# Antibody Fv design against a bacteriophage ArnR1-like protein

The target was an ArnR1-like winged helix-turn-helix domain-containing protein from Bacteriophage sp.

Target sequence: MNTIDRKFQIKLLKEMLKVYPHEYVNYPTSSTPISRELLSNLEDLVSRGFIEIRTHEGDEGRIDAIMTNITEEGRKFLATLSD

Starting Fv, numbered sequentially along each chain: VH: QVQLVQSGAEVKKPGSSVKVSCKASGGSFTLGLYGWVRQAPGQGLEWVGSVFALLNHINYARKFQGRVTITADKSSNIAYMELTSLRFEDTAVYYCARFPVGEDDDDDDDDDDDEDVWGQGTTVTVSS VL: QSALTQPPSASGSPGQSVTISCTGTYNDIDDYNFVSWYQQHAGKVPKLMIFEDSKRPSGVPDRFSGSKSGNTASLTVSGLQAEDEADYYCSSLDGLRFPVVFGGGTKLTVL

Predicted starting complex, target first:
């Protein structure tokens, strides 16, 4: 299901924070294409200003990686969730 | 259902430019790859280029590099193609098409999100 | 550039089966890319007949079938009817990597 899942988004943000200030990298794999669920939740995070997103182009202009970086607003959001 | 409605027919002189719009409704605009495909009279389908709206990732077919600009406006849900330095050979019907991006993970909802959708086409005629 | 190769024409009699091939390089057709097939009658918008190699959209009869093996995709039209006379195009789609390449088209004639 291609729905927005807040728990999944929080997990993604935490993973991005672990590598901050470096970009978190998602690769398409030979066995599974990138999921629409992941793309939908990344889109929502971008629209909220919590992440920045860009691509890496490989041969012939193909996208071979998607890079995300958590923003200051994303880090502030995670901080509000610390009980 | 996603629907694509294109701007109306254009008659242009050689050396001029045309900008065709493609308005999307009824789906996620940003998860769409908006491709432009043209068809000259009596000819096959010819890829012009595309934009993936989420990432603003744009590809142009090599034949059109330098003459085409493709954009996506997320605020209005409109994709655009502008072709410059028009020639008689550019006379064609120009289609926009939305190709869904990403694989639907597990669920077997109806397959509407996985299907390509085409606009009605925009006839561009280049004549003196 | 990598283009998908289709035979320029194909023909069959009513009731027969016809198979149209679509061959690409391994970058264009392999396990990672999805192939779609389009039917186009003269003066009409192309209609999606097959997506994700072998799936049919709602409303497309099951006499249209698709398959993919190696670097070749195939569209089979069984039980040919006069209305099947049209141009048929394949395309390759992989979501993010290089999502659309088209074949040159095959004109199917029903004898």
């Amino acid at each position: 299901m291609n729905t927005i899942d807040r728990k999944f988004q929080i997990k993604l943000l935490k993973e991005m924070l672990k590598v901050y200030p470096h970009e978190y990298v998602n690769y398409p794999t030979s066995s599974t294409p990138i999921s629409r669920e992941l793309l939908s939740n990344l889109e929502d995070l971008v629209s909220r200003g919590f992440i920045e997103i860009r691509t890496h182009e490989g041969d012939e202009g193909r996208i071979d990686a998607i890079m995300t970086n958590i923003t200051e607003e994303g880090r502030k959001f995670l901080a509000t969730l610390s009980d | 259902q996603v629907q694509l409605v294109q701007s109306g027919a254009e008659v242009k002189k050689p050396g001029s430019s045309v900008k065709v719009s493609c308005k999307a409704s009824g789906g996620s605009f940003t998860l769409g790859l908006y491709g432009w495909v043209r068809q000259a009279p009596g000819q096959g389908l010819e890829w012009v280029g595309s934009v993936f709206a989420l990432l603003n990732h744009i590809n142009y077919a090599r034949k059109f590099q330098g003459r085409v600009t493709i954009t996506a406006d997320k605020s209005s849900n409109i994709a655009y193609m502008e072709l410059t330095s028009l020639r008689f050979e550019d006379t064609a019907v120009y289609y926009c098409a939305r190709f869904p991006v990403g694989e639907d993970d597990d669920d077997d909802d109806d397959d509407d999100d996985d299907e390509d959708v085409w606009g009605q086409g925009t006839t561009v005629t280049v004549s003196s | 550039q990598s283009a998908l190769t289709q035979p320029p024409s194909a023909s069959g009699s009513p009731g027969q089966s016809v198979t149209i091939s679509c061959t690409g390089t391994y970058n264009d057709i392999d396990d990672y890319n999805f192939v779609s097939w389009y039917q186009q009658h003269a003066g009409k918008v192309p209609k999606l007949m097959i997506f994700e190699d072998s799936k049919r959209p709602s409303g497309v009869p099951d006499r249209f079938s698709g398959s993919k093996s190696g670097n070749t995709a195939s569209l089979t039209v069984s039980g040919l009817q006069a209305e099947d006379e049209a141009d048929y195009y394949c395309s390759s789609l992989d979501g993010l990597r290089f999502p659309v390449v088209f074949g040159g088209g095959t004109k199917l004639t029903v004898l």

All structures and outcomes here are model predictions, untested by experiment.

## Light-chain leucine 96 to asparagine

Predicted binding was far weaker with asparagine replacing light-chain Leu96. Leucine had rested against target Ile34 and Ile63, whereas the mutant could not be placed reliably. A polar amide probably suited that hydrophobic patch poorly.

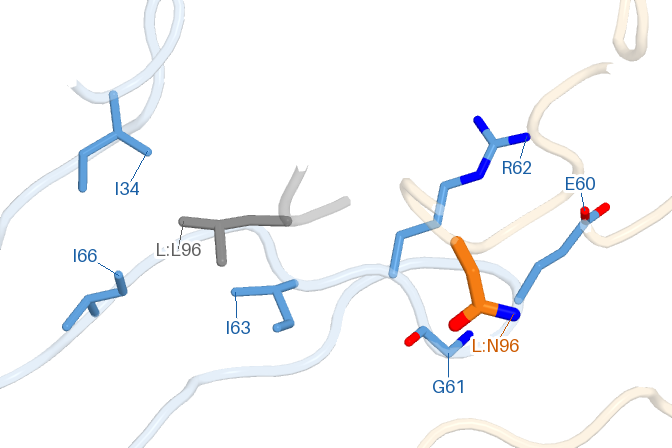
Light-chain leucine 96 (gray) to asparagine (orange), overlaid on the earlier pose, with target Ile34, Arg62 and Ile63 in blue. In every panel, a dashed line is a polar contact in that particular model; some don't hold up in repeat predictions, and the text doesn't count them.

## Heavy-chain aspartate 114 to phenylalanine, light-chain proline 99 to serine

Heavy-chain Phe114 with light-chain Ser99 made a better predicted binder, which became the parent sequence. The ring lay against target Arg36, replacing aspartate's salt bridge, while position 99 had no lasting contact either way. Heavy-chain Phe52 and Leu54 gained hydrophobic contacts as light-chain Leu96 lost some. Neither swap could be credited alone.

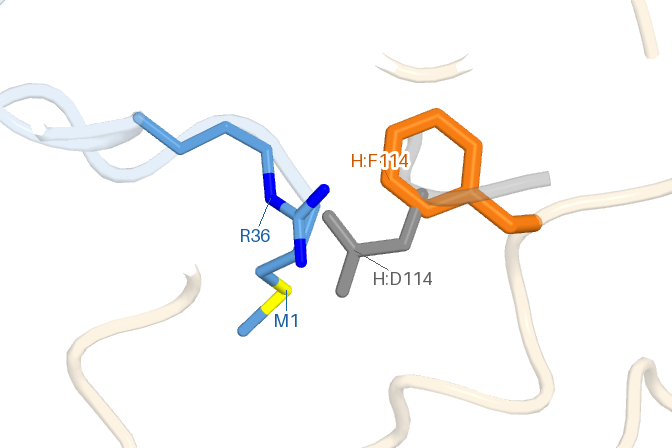
Heavy-chain aspartate 114 to phenylalanine near target Met1 and Arg36, with the old binder overlaid on the new pose.

## Heavy-chain aspartate 109 to glutamate, light-chain arginine 97 to lysine

The predicted effect of heavy-chain Glu109 with light-chain Lys97 was negative. Position 109 stayed out of steady contact. Lysine formed a salt bridge with target Glu60 but lacked arginine's hydrogen bonds to the target backbone at Asp59 and Glu60, and heavy-chain Arg62 lost its own bridge. Preserving charge was apparently insufficient.

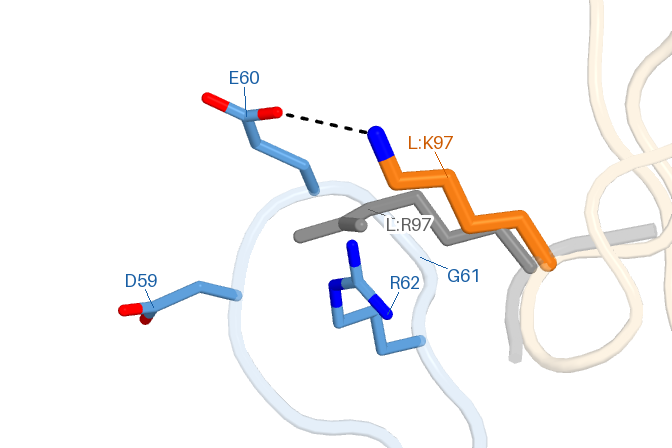
Light-chain arginine 97 to lysine beside target Asp59 through Arg62.

## Heavy-chain glutamate 103 to isoleucine, light-chain glutamate 52 to serine

Heavy-chain Ile103 and light-chain Ser52 left predicted binding about level and were not kept. Isoleucine preserved the backbone hydrogen bonds with target Ile34 and Arg36 and added packing on Pro33. Serine gave up a salt bridge to target Arg36, so gain and loss may have cancelled.

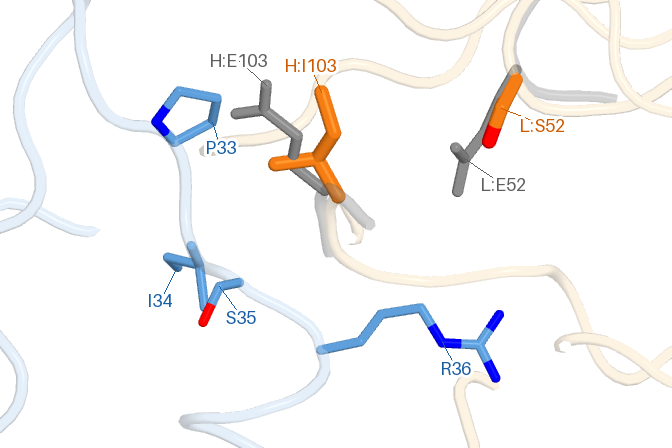
Heavy-chain glutamate 103 to isoleucine and light-chain glutamate 52 to serine, with target Pro33 through Arg36.

## Heavy-chain isoleucine 58 to arginine

Arginine in place of heavy-chain Ile58 was predicted to stabilize the complex and was carried forward. Neither residue touched the target consistently, and light-chain Arg97 lost its hydrogen bond to the target Glu60 backbone. The contacts did not explain the gain.

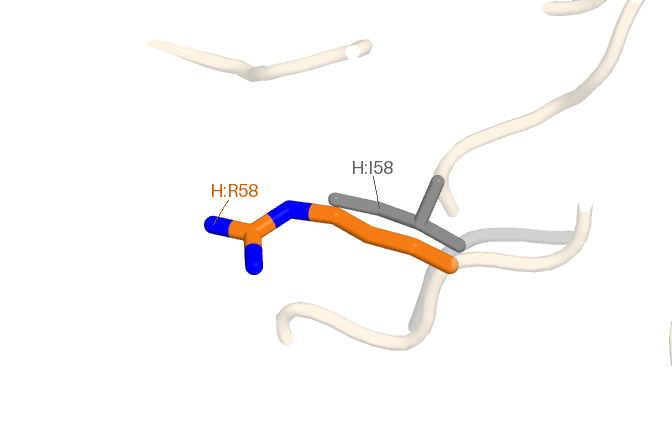
Heavy-chain isoleucine 58 to arginine, with no target residue close enough to show.

## Heavy-chain leucine 54 to lysine, light-chain leucine 96 to threonine and arginine 97 to histidine

Combining heavy-chain Lys54 with light-chain Thr96 and His97 gave a much poorer predicted binder with no dependable pose. Leu54 had contacted target Glu43, Val46 and Ile53, while the light-chain pair had held target Asp59 through Ile63. Both patches may have suffered, but no swap was isolated.

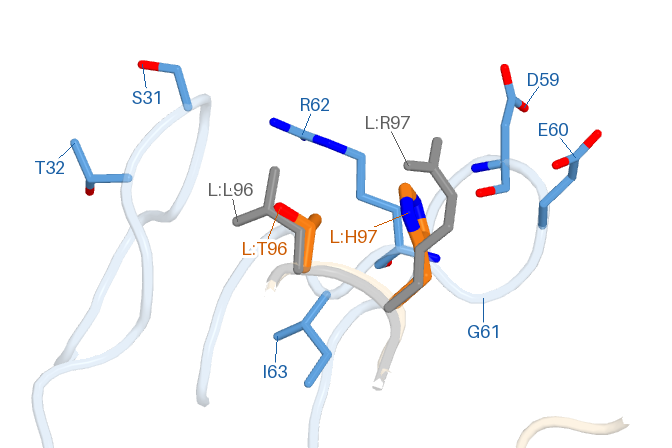
Light-chain leucine 96 to threonine and arginine 97 to histidine, overlaid on the earlier pose near target Asp59 through Ile63.

## Heavy-chain leucine 55 to histidine

Swapping heavy-chain Leu55 for histidine weakened predicted binding sharply. Leucine had nestled among target Ile53, Thr55 and Ile66, and the mutant's placement was uncertain. This largely nonpolar surface likely favored an aliphatic side chain over a polar ring.

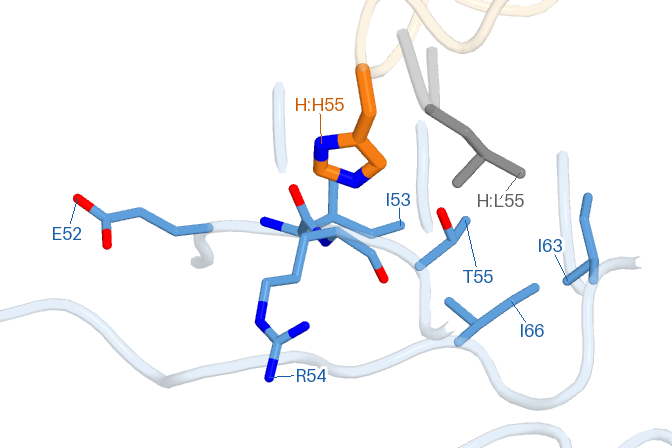
Heavy-chain leucine 55 to histidine, overlaid on the earlier pose near target Ile53, Thr55 and Ile66.

## Heavy-chain valine 101 to proline, light-chain isoleucine 29 to valine and glycine 95 to leucine

Heavy-chain Pro101 with light-chain Val29 and Leu95 had a roughly neutral predicted effect, so the parent sequence stood. Proline, which has no backbone NH, still met target Leu39 but lost the hydrogen bond to Arg36. Leu95 and light-chain Tyr32 gained packing on target Pro33, perhaps compensating. Position 29 remained without a steady contact.

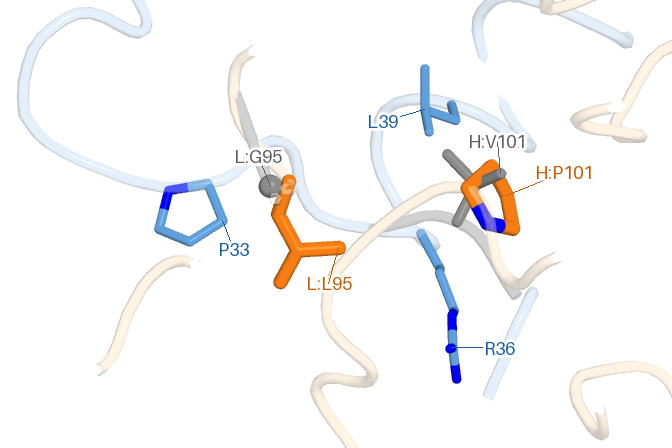
Heavy-chain valine 101 to proline and light-chain glycine 95 to leucine, with target Pro33, Arg36 and Leu39.

## Heavy-chain leucine 54 to histidine, light-chain phenylalanine 34 to alanine

Together, heavy-chain His54 and light-chain Ala34 were predicted to destabilize the complex greatly. Histidine reached target Ser47 instead of Ile53, and heavy-chain Ser28 and Leu31 lost contacts with target Glu43 and Leu39, respectively. Polarity may have disturbed this patch, though shrinking position 34, which had no steady target contact, could have acted indirectly.

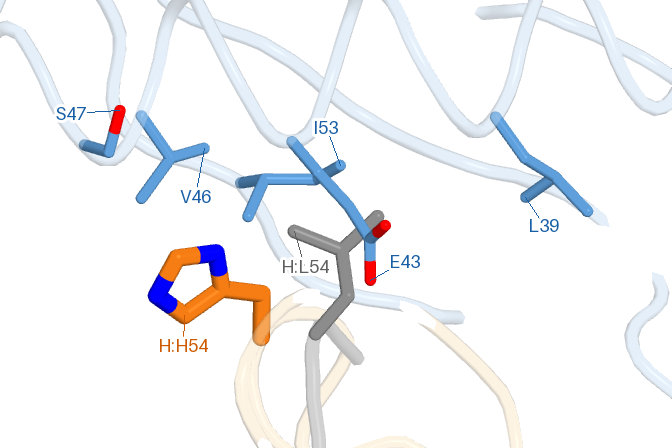
Heavy-chain leucine 54 to histidine among target Glu43, Val46, Ser47 and Ile53.

## Light-chain arginine 97 to threonine

Predicted binding fell steeply when light-chain Arg97 became threonine. The shorter residue still touched target Gly61 and Arg62 but lost the Glu60 contact and the hydrogen bond to the Asp59 backbone. Arginine's reach seemingly outweighed any repulsion from target Arg62.

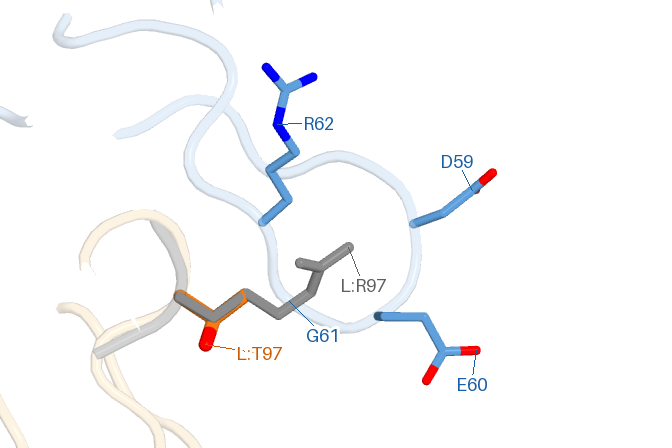
Light-chain arginine 97 to threonine beside target Asp59 through Arg62.

## Heavy-chain aspartate 104 to serine

Serine in place of heavy-chain Asp104 made little difference to predicted binding, and the parent sequence was retained. Packing against target Arg36 gave way to a hydrogen bond with it, suggesting that negative charge was dispensable here.

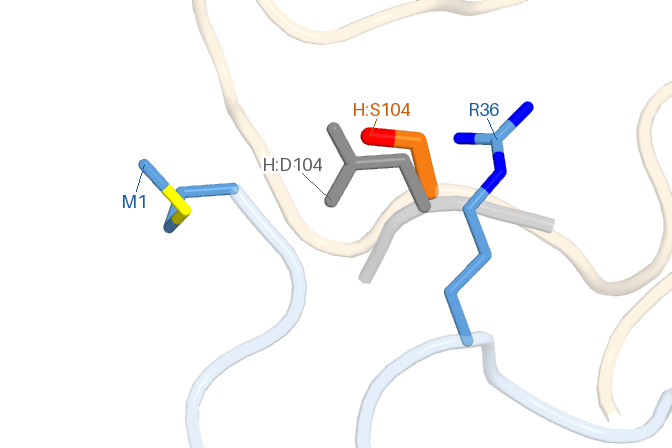
Heavy-chain aspartate 104 to serine near target Met1 and Arg36.

## Light-chain phenylalanine 98 to valine

Changing light-chain Phe98 to valine produced a far poorer predicted binder. The ring had pressed against target Ile63, which valine only grazed. The pose moved, and light-chain Glu52 lost its salt bridge to target Arg36. The ring's bulk probably helped seat the antibody.

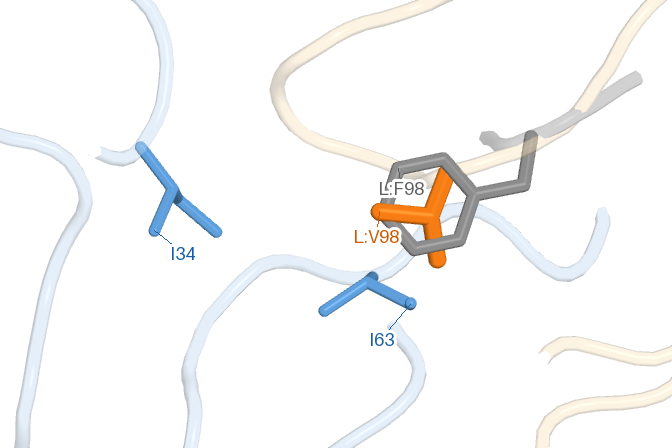
Light-chain phenylalanine 98 to valine beside target Ile34 and Ile63.

## Heavy-chain glutamate 103 to tyrosine and aspartate 104 to serine, light-chain phenylalanine 34 to leucine

Predicted binding was stronger with heavy-chain Tyr103 and Ser104 plus light-chain Leu34, and all three entered the parent sequence. Tyrosine kept the contact with target Pro33 and the backbone bond to Arg36. Ser104 merely brushed that arginine, and Leu34 made no steady contact. Since Ser104 alone had been neutral, the gain probably involved the other swaps or their combination.

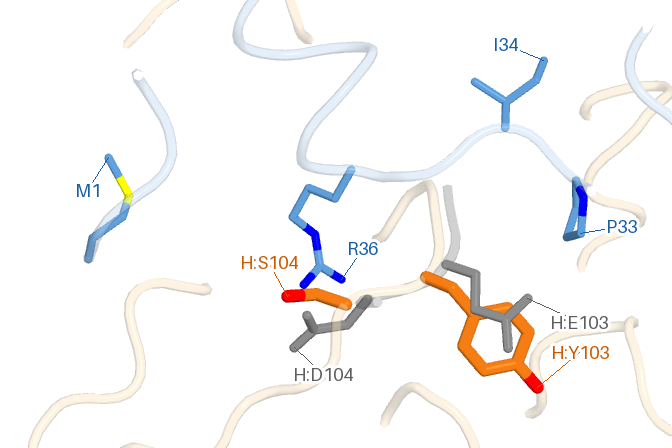
Heavy-chain glutamate 103 to tyrosine and aspartate 104 to serine, with target Pro33, Ile34 and Arg36.

## Heavy-chain alanine 53 to proline

Replacing heavy-chain Ala53 with proline had a positive predicted effect, and the swap was kept. Neither residue steadily engaged the target. However, heavy-chain Leu54 traded target Val46 for Leu39, and heavy-chain Asp111 gained a salt bridge to target Arg36. Proline may have stiffened CDR-H2 in a useful shape.

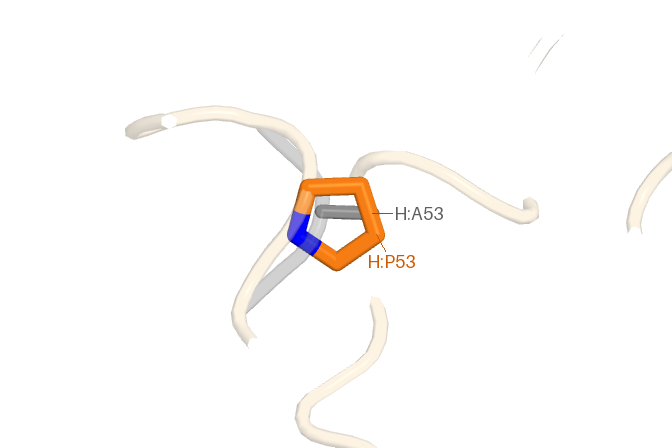
Heavy-chain alanine 53 to proline, with no target residue near enough to draw.

## Heavy-chain glycine 102 to tyrosine and aspartate 113 to threonine, light-chain tyrosine 32 to threonine

The mutant with heavy-chain Tyr102 and Thr113 plus light-chain Thr32 was a poorer predicted binder. Tyr102 leaned on target Arg36 but lacked glycine's backbone hydrogen bond to it. Thr32 kept target Ser30 but lost Ser31, and Thr113 lost a glancing contact with target Met1. Any of these could have contributed.

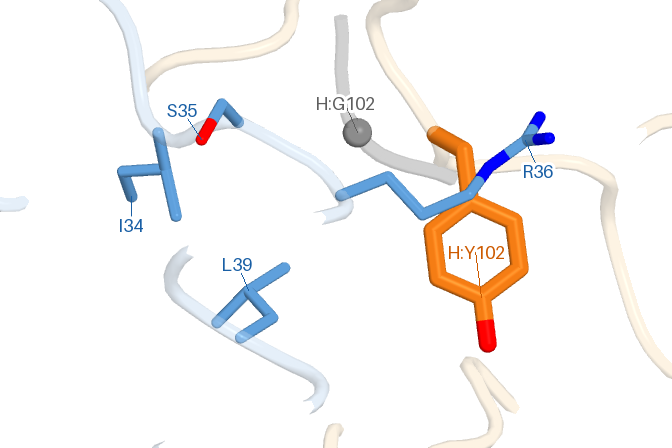
Heavy-chain glycine 102 to tyrosine near target Ile34, Arg36 and Leu39.

## Heavy-chain histidine 57 to phenylalanine, light-chain arginine 97 to glutamate

With heavy-chain Phe57 and light-chain Glu97, predicted binding was much weaker. Phenylalanine preserved packing on target Glu57 and Ile63 but could not hydrogen-bond to the Gly61 backbone. Glu97 touched only target Arg62, possibly repelled by Asp59 and Glu60. The antibody shifted, and heavy-chain Asn59 and Arg62 both lost target Glu60.

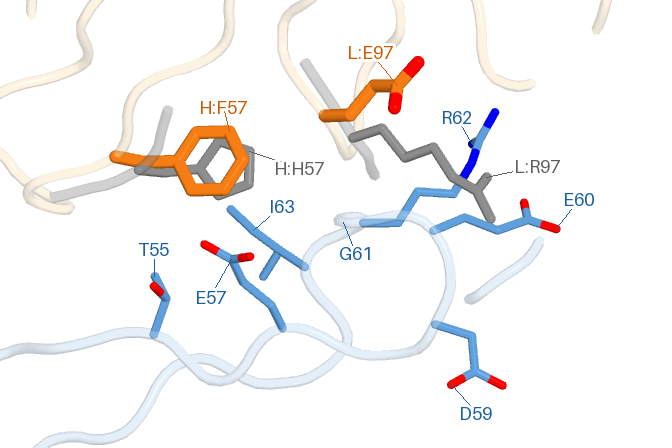
Heavy-chain histidine 57 to phenylalanine and light-chain arginine 97 to glutamate, with target Glu57 and Asp59 through Ile63.

## The final design and what the predictions favored

The best design was a far better predicted binder than the start. It carried heavy-chain Pro53, Arg58, Tyr103, Ser104 and Phe114 with light-chain Leu34 and Ser99.

Final sequence: VH: QVQLVQSGAEVKKPGSSVKVSCKASGGSFTLGLYGWVRQAPGQGLEWVGSVFPLLNHRNYARKFQGRVTITADKSSNIAYMELTSLRFEDTAVYYCARFPVGYSDDDDDDDDDFEDVWGQGTTVTVSS VL: QSALTQPPSASGSPGQSVTISCTGTYNDIDDYNLVSWYQQHAGKVPKLMIFEDSKRPSGVPDRFSGSKSGNTASLTVSGLQAEDEADYYCSSLDGLRFSVVFGGGTKLTVL

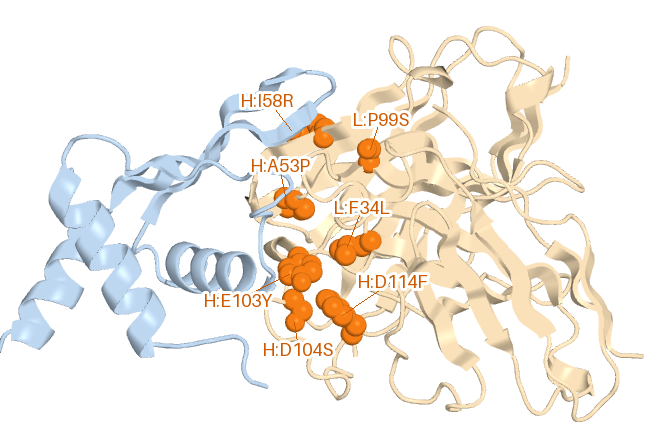
The final complex, with the target pale blue, the binder pale orange and changed side chains as orange spheres.

The predictions favored substantial hydrophobic side chains against the target's isoleucines: heavy-chain Leu55 at target Ile53, and light-chain Leu96 and Phe98 around target Ile63. Polar swaps at these leucines, or a smaller residue at 98, were each very costly. Heavy-chain Leu54 also appeared best left nonpolar, on evidence from combined swaps only.

At the target's Asp59 to Gly61 stretch, the models preferred hydrogen-bond donors, especially light-chain Arg97 and probably heavy-chain His57. Every mutant lacking Arg97 fared worse, even the one with lysine. Target Arg36 was held by the backbone of heavy-chain Gly102 and Tyr103 and by salt bridges from heavy-chain Asp111 and light-chain Glu52, with several nearby swaps tolerated.

Overall, the predictions favored tuning positions without steady target contact, such as heavy-chain 53 and 58, while avoiding polar or smaller residues at the hydrophobic anchors and any loss of light-chain Arg97.